Target, a bacterial HicB-like antitoxin domain-containing protein: MGKRKVDLKYRLEINWSPEDSCYVVNVPELPGCVTHGDSPEHAVKMAEEAIDAYIESLKARKLPVPKPMSEKQFSGKIPLRIDPVLHRDLAIKANIQGLSLNRLIEQKLKKTG

Starting antibody Fv, heavy chain (HC) and light chain (LC): VH: EVQLQQSGAELVKPGASVKLSCTASGFTSTVNLSHWVKQRPEQGLEWIGRIYLNFGFAKYDPKFQGKATITADTSSNTAYLQLSSLTSEDTAVYYCARRPSFRYWGQGTTLTVSS VL: DIVLTQSQKFMSTSVGDRVSVTCKASQNVFSILAWYQQKPGQSPKALIYSATSRASGVPDRFTGSGSGTDFTLTISNVQSEDLAEYFCQQVYSHPYTFGGGTKLEIK

A model of the two together, with the target as the first chain:
Amino acid sequence: MGKRKVDLKYRLEINWSPEDSCYVVNVPELPGCVTHGDSPEHAVKMAEEAIDAYIESLKARKLPVPKPMSEKQFSGKIPLRIDPVLHRDLAIKANIQGLSLNRLIEQKLKKTG
Amino acid sequence: EVQLQQSGAELVKPGASVKLSCTASGFTSTVNLSHWVKQRPEQGLEWIGRIYLNFGFAKYDPKFQGKATITADTSSNTAYLQLSSLTSEDTAVYYCARRPSFRYWGQGTTLTVSS
Amino acid sequence: DIVLTQSQKFMSTSVGDRVSVTCKASQNVFSILAWYQQKPGQSPKALIYSATSRASGVPDRFTGSGSGTDFTLTISNVQSEDLAEYFCQQVYSHPYTFGGGTKLEIK
């Protein structure tokens, strides 16, 4: 049925493209889901259509549909598996700095990006 | 410059199938929304359907369900229109167009269905 | 289906005149309407998108106006090369639909 099935909770990036003389819509949470609009109003309408088409394509290929980031719950708990030598090195560095292993890892991840 | 080059004129018999093509050049790879349009002198312009080349999902005007199949080859930036079970009512000029508001049009392909 | 009605199938005018081609939608299409020009023997060419914005290379004597259900293409200072058929199209909702066309003749 043509009812609004599209989950509008996905992030939309809408930018004017001088090369295309239109608005380009990117849906970052759906890789490759891109469309155009001739006005901001049209761009939002086209985004709904493109998301619907993209999700239908995934379902037809029996691929998983990504959940919007706004619907995910983040506990901050990540099961991490790393090389045992790296694990030891990080544990030694954490001890030297007076940090827990978790805090040292978080600190290093923040610095890279 | 953006150009849409369509395949050449076709003369086919009733009951056969035909596959028309439309190749784009000069586009960036950001968005490749492609449409097909049918034109007959007394019936005007009719939208057949569209496809997003980059993820391949086609949608059709219900009048063309079962008659038209739209496909794409992203690597060659080409959209295709296949028409099946041809009748004299399929005799028309077929255009491809790009962008949501059809800013670019191909030159047209004349299809003649005749016994 | 959204029906677009161009009530005048034919219009006749002279070089230098001002003419208006109308298009009425059966439902609100907001400003998501385009105009095309098709000269004899040629494919359609985009004139106006989003009801009022001229496509690249279109002379400023072509002006689009309206929103909702009532739209107008105005050609001021008509030139002999404006001999063509003019179509409106809504791109708001599938299936996309075209008006029946208005043929402009230049005396």

The site combines strand residues V34 to H36, a helical face running from H42 to R61, and loops bearing the acidic D20 and D38. Initially, HC CDR-H1 lies against the strand, CDR-H2 covers the helix around A53, and CDR-H3 reaches D20, H36 and D38. The LC meets D38 and the helix from E41 to E49. Binder residues are prefixed HC or LC and numbered sequentially along each chain; unprefixed residues belong to the target.

All structures are models, and all binding effects are predicted from them rather than measured. Each variant is built on and compared with the reference, the best design so far, and its mutations are kept only if it becomes the new reference.

Variant 1, with HC Y52L, HC N54L and LC Y49N, ranks far worse than the starting design. The model cannot place it reliably, so its contacts are unknown. Leucine cannot reproduce the hydrogen bonds from HC Y52 to T35 and E49 or from HC N54 to the G32 backbone, and the LC ring against D38 is also removed. Any of these changes could contribute.

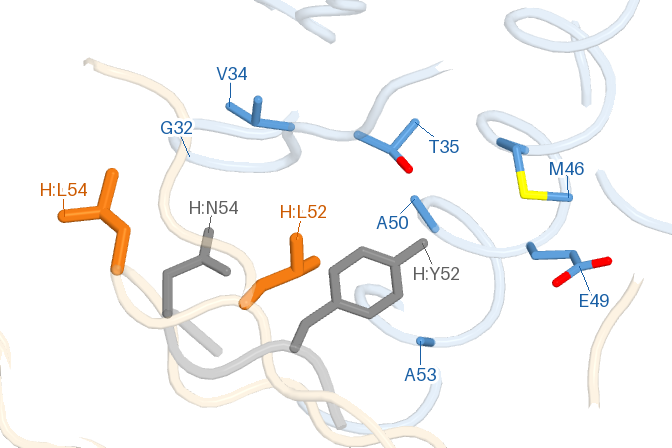
HC Y52L and HC N54L near G32, T35 and E49, with old side chains gray, new ones orange and target residues blue. Only one of the repeated predictions is pictured each time, with dashes for its possible hydrogen bonds; the text goes by what most predictions agree on, which may be fewer bonds.

Variant 2 combines HC R99Q with LC S50T and ranks about the same. The glutamine stays against H36 but gives up the salt bridge to D20, while the threonine sits more closely against D38 and S39. Either that salt bridge is dispensable or the added packing offsets its loss.

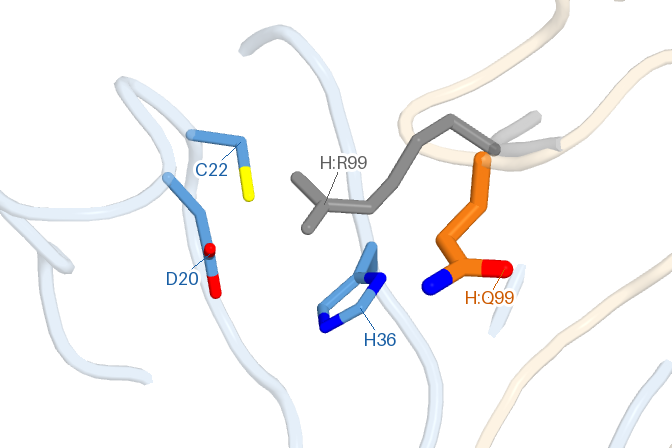
HC R99Q beside D20, C22 and H36.

Variant 3, carrying HC V31P and LC H94N, is predicted to bind more tightly and becomes the reference. Both positions lose contact: the proline withdraws from V34 and T35 and only grazes H36, and the asparagine scarcely reaches E49. LC Y96 gains a hydrogen bond to E49, while HC Y52 loses its bonds to T35 and E49. The contacts do not clearly explain the improvement.

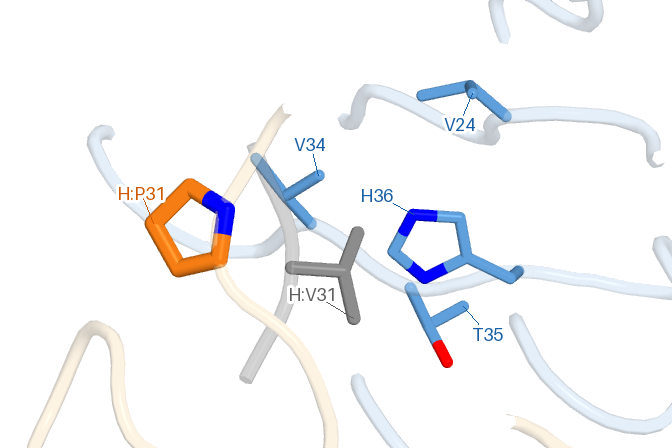
HC V31P beside V24, V34, T35 and H36.

Variant 4, with HC T28S and HC P100Q, underperforms in silico. The serine and HC T30 form hydrogen bonds to D20 as HC S29 loses its own. In CDR-H3, the glutamine makes a backbone hydrogen bond to H36 and meets M46, but gives up the proline's packing against H36 and G37. The new polar contacts bring no net benefit here.

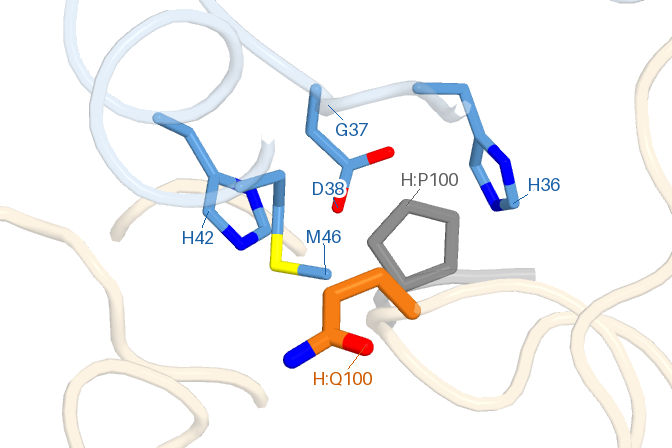
HC P100Q among H36, G37, H42 and M46.

In variant 5, HC S101N, HC R103Y and LC Q27Y together rank far worse. The asparagine preserves the hydrogen bond to D38, and LC position 27 remains off the interface. HC Y103, however, loses the arginine's salt bridge to D38 and its hydrogen bonds to the D20 and S21 backbone. Removing a cation from between these acidic loops is the likeliest cause, though it is not isolated.

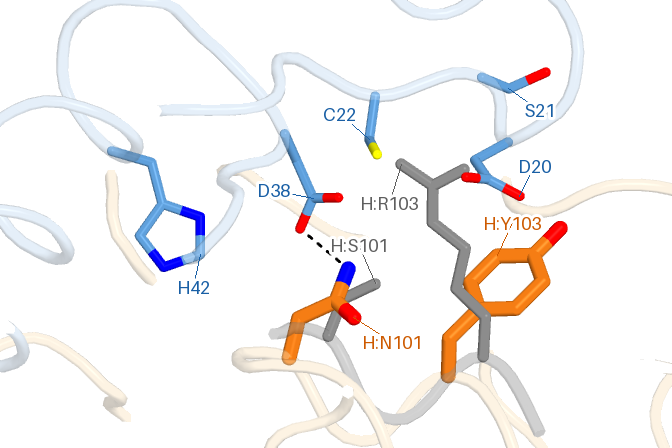
HC R103Y and HC S101N near D20, S21 and D38.

Variant 6 introduces HC L33F and HC F55K and is predicted to bind much more weakly. No reliable complex emerges. HC F55 had rested against C33, A53, Y54 and S57, a largely nonpolar patch that probably suits a ring better than a charged lysine. The bulkier HC F33 might also crowd T35 and M46.

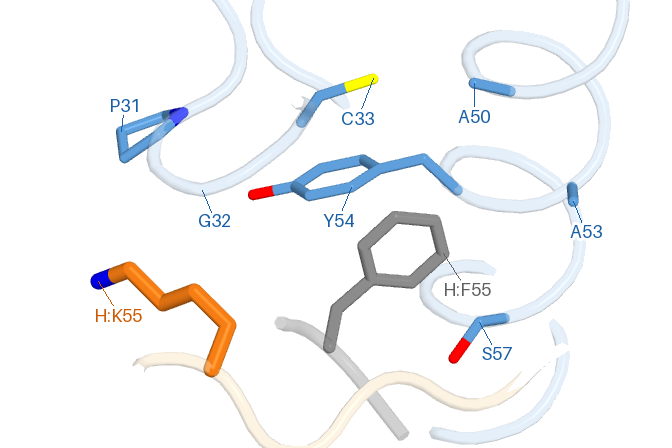
HC F55K near C33, A53, Y54 and S57.

Variant 7, with HC T30K and HC F57V, leaves the ranking essentially unchanged. The lysine has no lasting contact where the threonine brushed H36. The valine keeps A53 and S57 but no longer reaches E56, and HC K59 loses its salt bridge to that residue. HC Y52 regains its bonds to T35 and E49, which may compensate.

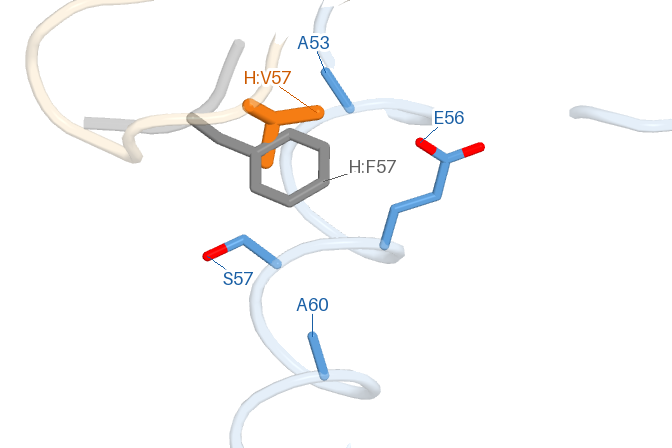
HC F57V against A53, E56 and S57.

Variant 8 pairs HC F57V with LC F30G and also performs on a par with the reference. Here the valine retains E56 and S57 instead of A53, with the same shifts at HC Y52 and HC K59. LC position 30 only skims E41 with or without its ring. Neither phenylalanine appears essential in this background.

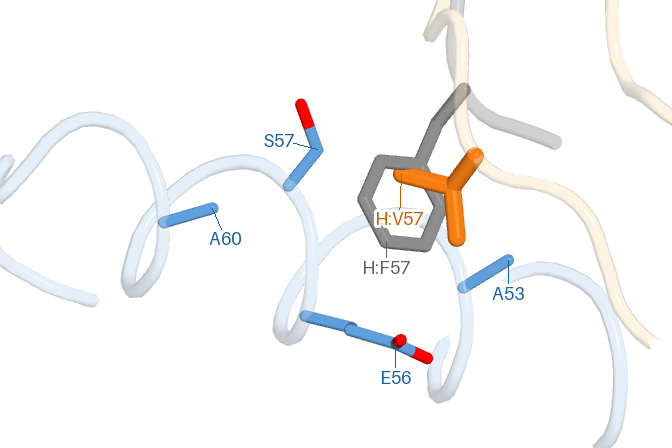
HC F57V beside A53, E56, S57 and A60.

Variant 9, carrying HC N54D and HC P100H, underperforms by a wide margin in silico. The histidine forms hydrogen bonds with H36 and H42 and reaches M46, but the aspartate loses contact with G32. A carboxylate cannot donate a hydrogen bond to a backbone carbonyl as an amide can, which may explain that loss. A cost from the larger histidine cannot be excluded.

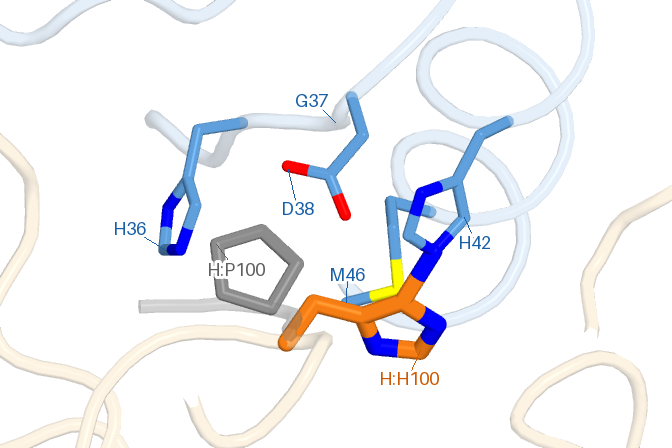
HC P100H among H36, H42 and M46.

With LC Y49P and LC S50R, variant 10 ranks worse. The arginine lies against D38 and S39 without forming a salt bridge, while the proline retains little of the tyrosine's contact with D38. CDR-H3 also loosens, as HC P100 leaves G37 and H42 and HC R103 loses its bond to S21. A framework proline may disturb the support for this loop.

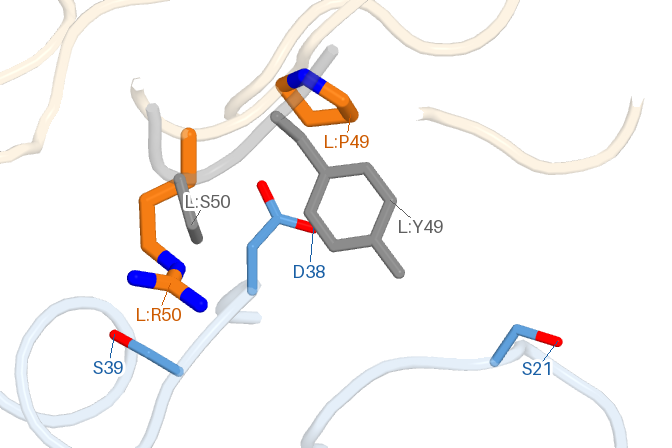
LC S50R and LC Y49P near S21, D38 and S39.

Variant 11 contains HC T30I and LC S93R, and its predicted binding is about the same. The isoleucine makes no persistent contact. The arginine, like the serine before it, only brushes E49, and it also grazes M1. Both positions appear peripheral, and a positive charge merely near E49 brings no evident gain.

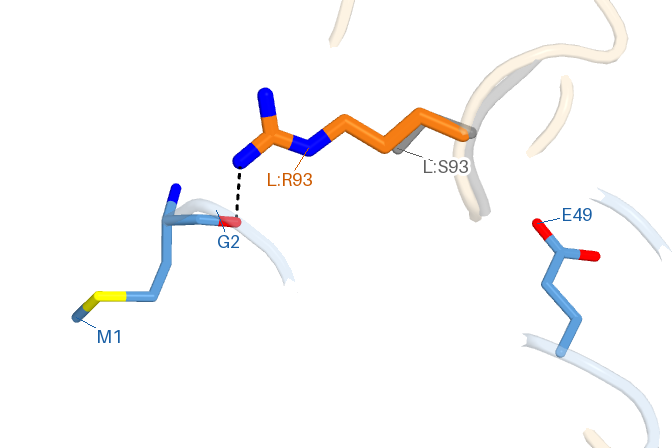
LC S93R near M1, G2 and E49.

Variant 12, with HC P31V and HC L33I, outperforms the reference in silico and replaces it. The restored valine nestles against V24, V34, T35 and H36, and the isoleucine rests on T35, which leucine had hardly reached. Compact, β-branched side chains seem to fit this strand surface well. The result also suggests that the gain in variant 3 owed more to LC H94N, which is retained, than to the proline.

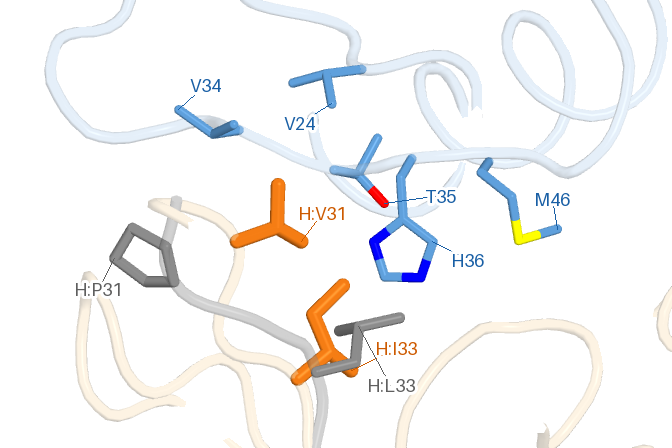
HC P31V and HC L33I against V24, V34, T35 and H36.

Variant 13 applies HC T28S and HC P100Q to this new reference and ranks about level with it. The serine again bonds to D20. The glutamine now hydrogen-bonds to T35 as well as H36 and keeps the packing against H36, although HC V31 slips off T35. The same pair was unfavorable in variant 4, so its effect seems to depend on the neighboring CDR-H1 residues.

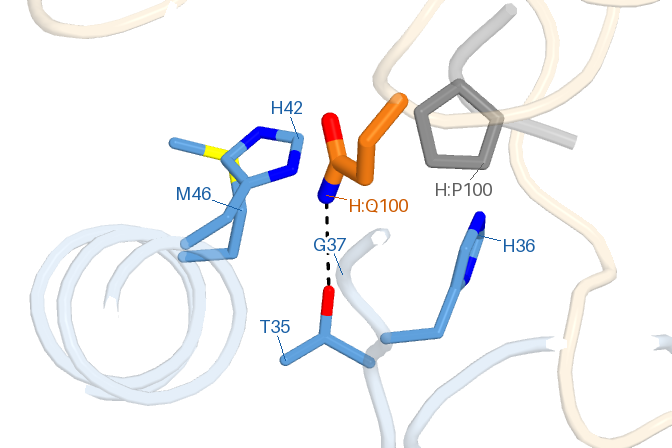
HC P100Q beside T35, H36 and M46.

Variant 14, combining HC I33R, HC F57Y and LC F30Y, is predicted to bind more weakly. Yet each mutation adds contacts. The arginine bonds to T35 and H36 and forms a salt bridge with E49, HC Y57 hydrogen-bonds to E56, and LC Y30 reaches E41. These gains do not explain the result, though burying a long, charged side chain near M46 may cost more than its bonds return.

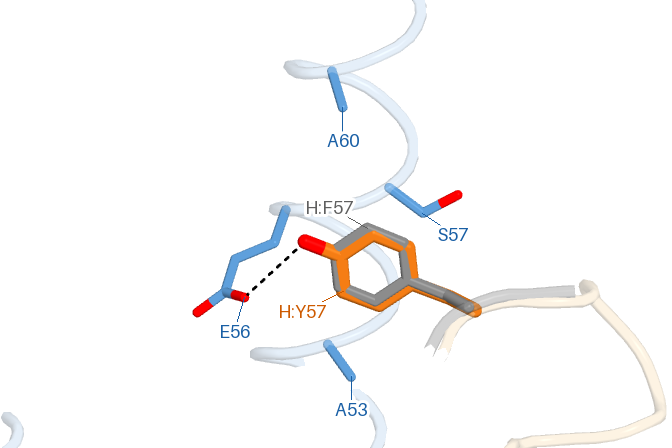
HC F57Y against A53, E56 and S57.

Variant 15 carries HC T28S, HC R50M and HC F57W, ranks better and becomes the reference. The tryptophan keeps the contacts with A53, E56 and S57, extends to A60 and hydrogen-bonds to E56. The HC F55 and HC G56 backbones also gain hydrogen bonds to R61. The methionine gives up the salt bridge to E49, and the serine remains marginal near E19. Broader coverage of the helix is a plausible source of the gain, but no mutation is isolated.

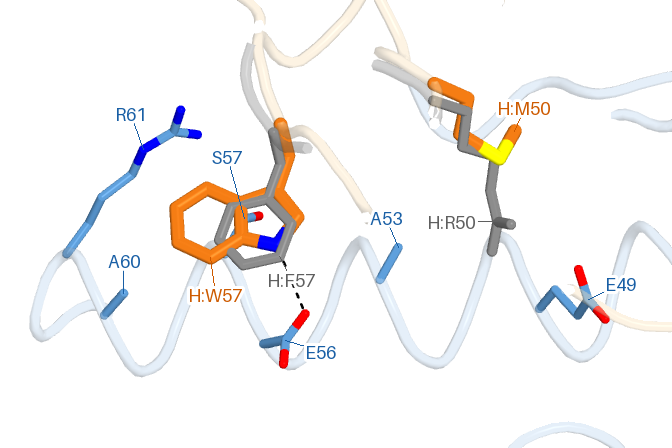
HC F57W and HC R50M near E49, E56, A60 and R61.

Variant 16, with HC W57V and HC R103M, underperforms in silico. The valine contacts only A53, and the nearby backbone bonds to R61 disappear. The uncharged methionine loses the arginine's links to D20, S21 and D38. Both changes could matter: valine roughly matched phenylalanine earlier, but here it replaces a ring with greater reach.

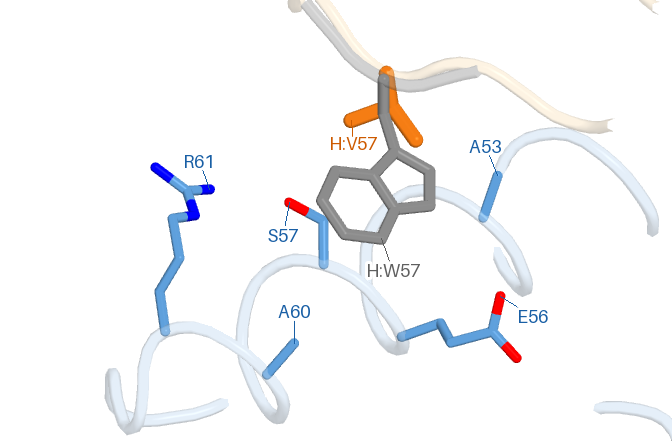
HC W57V beside A53, E56, A60 and R61.

For variant 17, HC F55R and HC R99L, predicted binding is far weaker. The arginine abandons C33, A53 and Y54 and merely skirts the target's P31 and G32, and CDR-H2 loses its bonds to R61. The leucine trades the D20 salt bridge for contact with H36. Because variant 2 tolerated losing that bridge, the charge replacing HC F55 is the stronger suspect, consistent with variant 6.

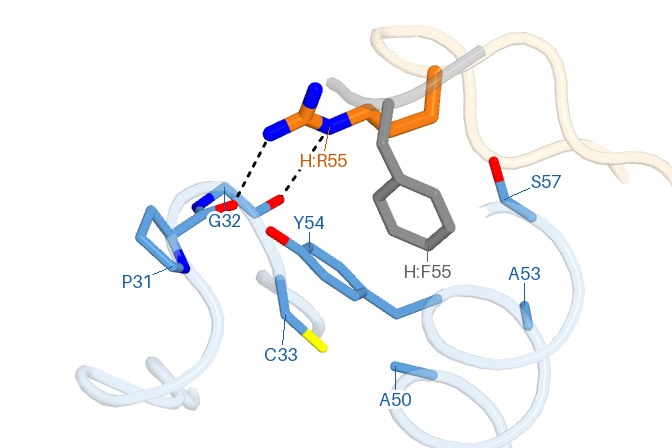
HC F55R near the target's P31, G32, C33, A53 and Y54.

Variant 18 introduces HC G56D and HC P100D and ranks about the same. HC D56 keeps the backbone bond to R61. HC D100 adds hydrogen bonds to H36, H42 and the D38 backbone, but sits close to the negative charge of D38, and HC V31 loses V24, V34 and T35. The gains and penalties may cancel.

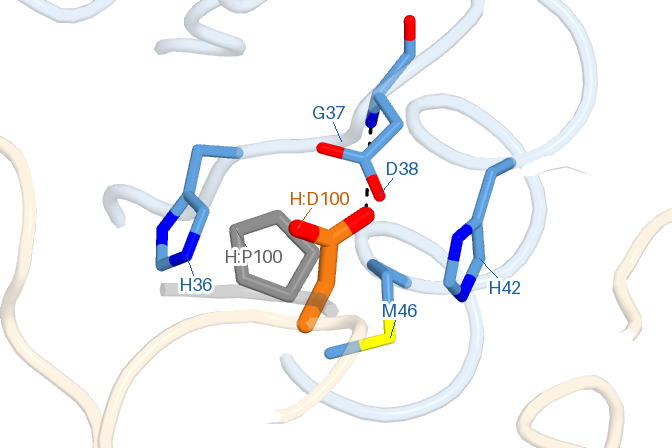
HC P100D among H36, G37, D38 and H42.

The best design overall is variant 15, which ranks far better than the start and has a confidently modelled interface. It differs from the start by HC T28S, HC L33I, HC R50M, HC F57W and LC H94N.

Its sequence: VH: EVQLQQSGAELVKPGASVKLSCTASGFSSTVNISHWVKQRPEQGLEWIGMIYLNFGWAKYDPKFQGKATITADTSSNTAYLQLSSLTSEDTAVYYCARRPSFRYWGQGTTLTVSS VL: DIVLTQSQKFMSTSVGDRVSVTCKASQNVFSILAWYQQKPGQSPKALIYSATSRASGVPDRFTGSGSGTDFTLTISNVQSEDLAEYFCQQVYSNPYTFGGGTKLEIK

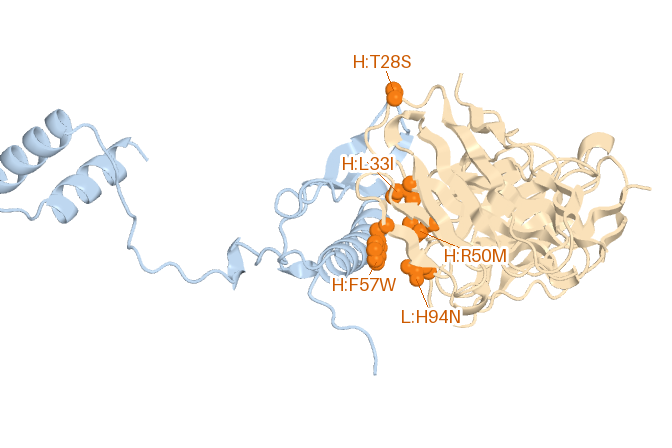
The whole final complex, with the target pale blue, the binder pale orange and side chains that differ from the start shown as orange spheres.

The predictions favor a binder that covers the helix with aromatic rings, meets the strand with compact hydrophobic side chains, and places positive charge between the acidic loops. On the helix, that means HC Y52 over A50 and A53, HC F55 on the patch formed by C33, A53 and Y54, and HC W57 extending to A60, with HC K59 pairing with E56. On the strand, β-branched HC V31 and HC I33 are preferred. HC R103 links D20, S21 and D38, supported by HC S101 and LC Y49. In the best design, E49 takes hydrogen bonds from the neutral LC N94 and LC Y96 and appears not to need a salt bridge.

The predictions disfavor variants that put a positive charge at HC 55 or HC 33, or that replace HC R103, HC N54 or LC Y49, although each of these changes occurs only alongside others. HC 30, LC 30 and LC 93 appear tolerant. Extra polar contacts at HC 100 never accompany a better rank, so proline remains a sound choice there, and added hydrogen bonds alone are a poor guide to predicted binding at this site.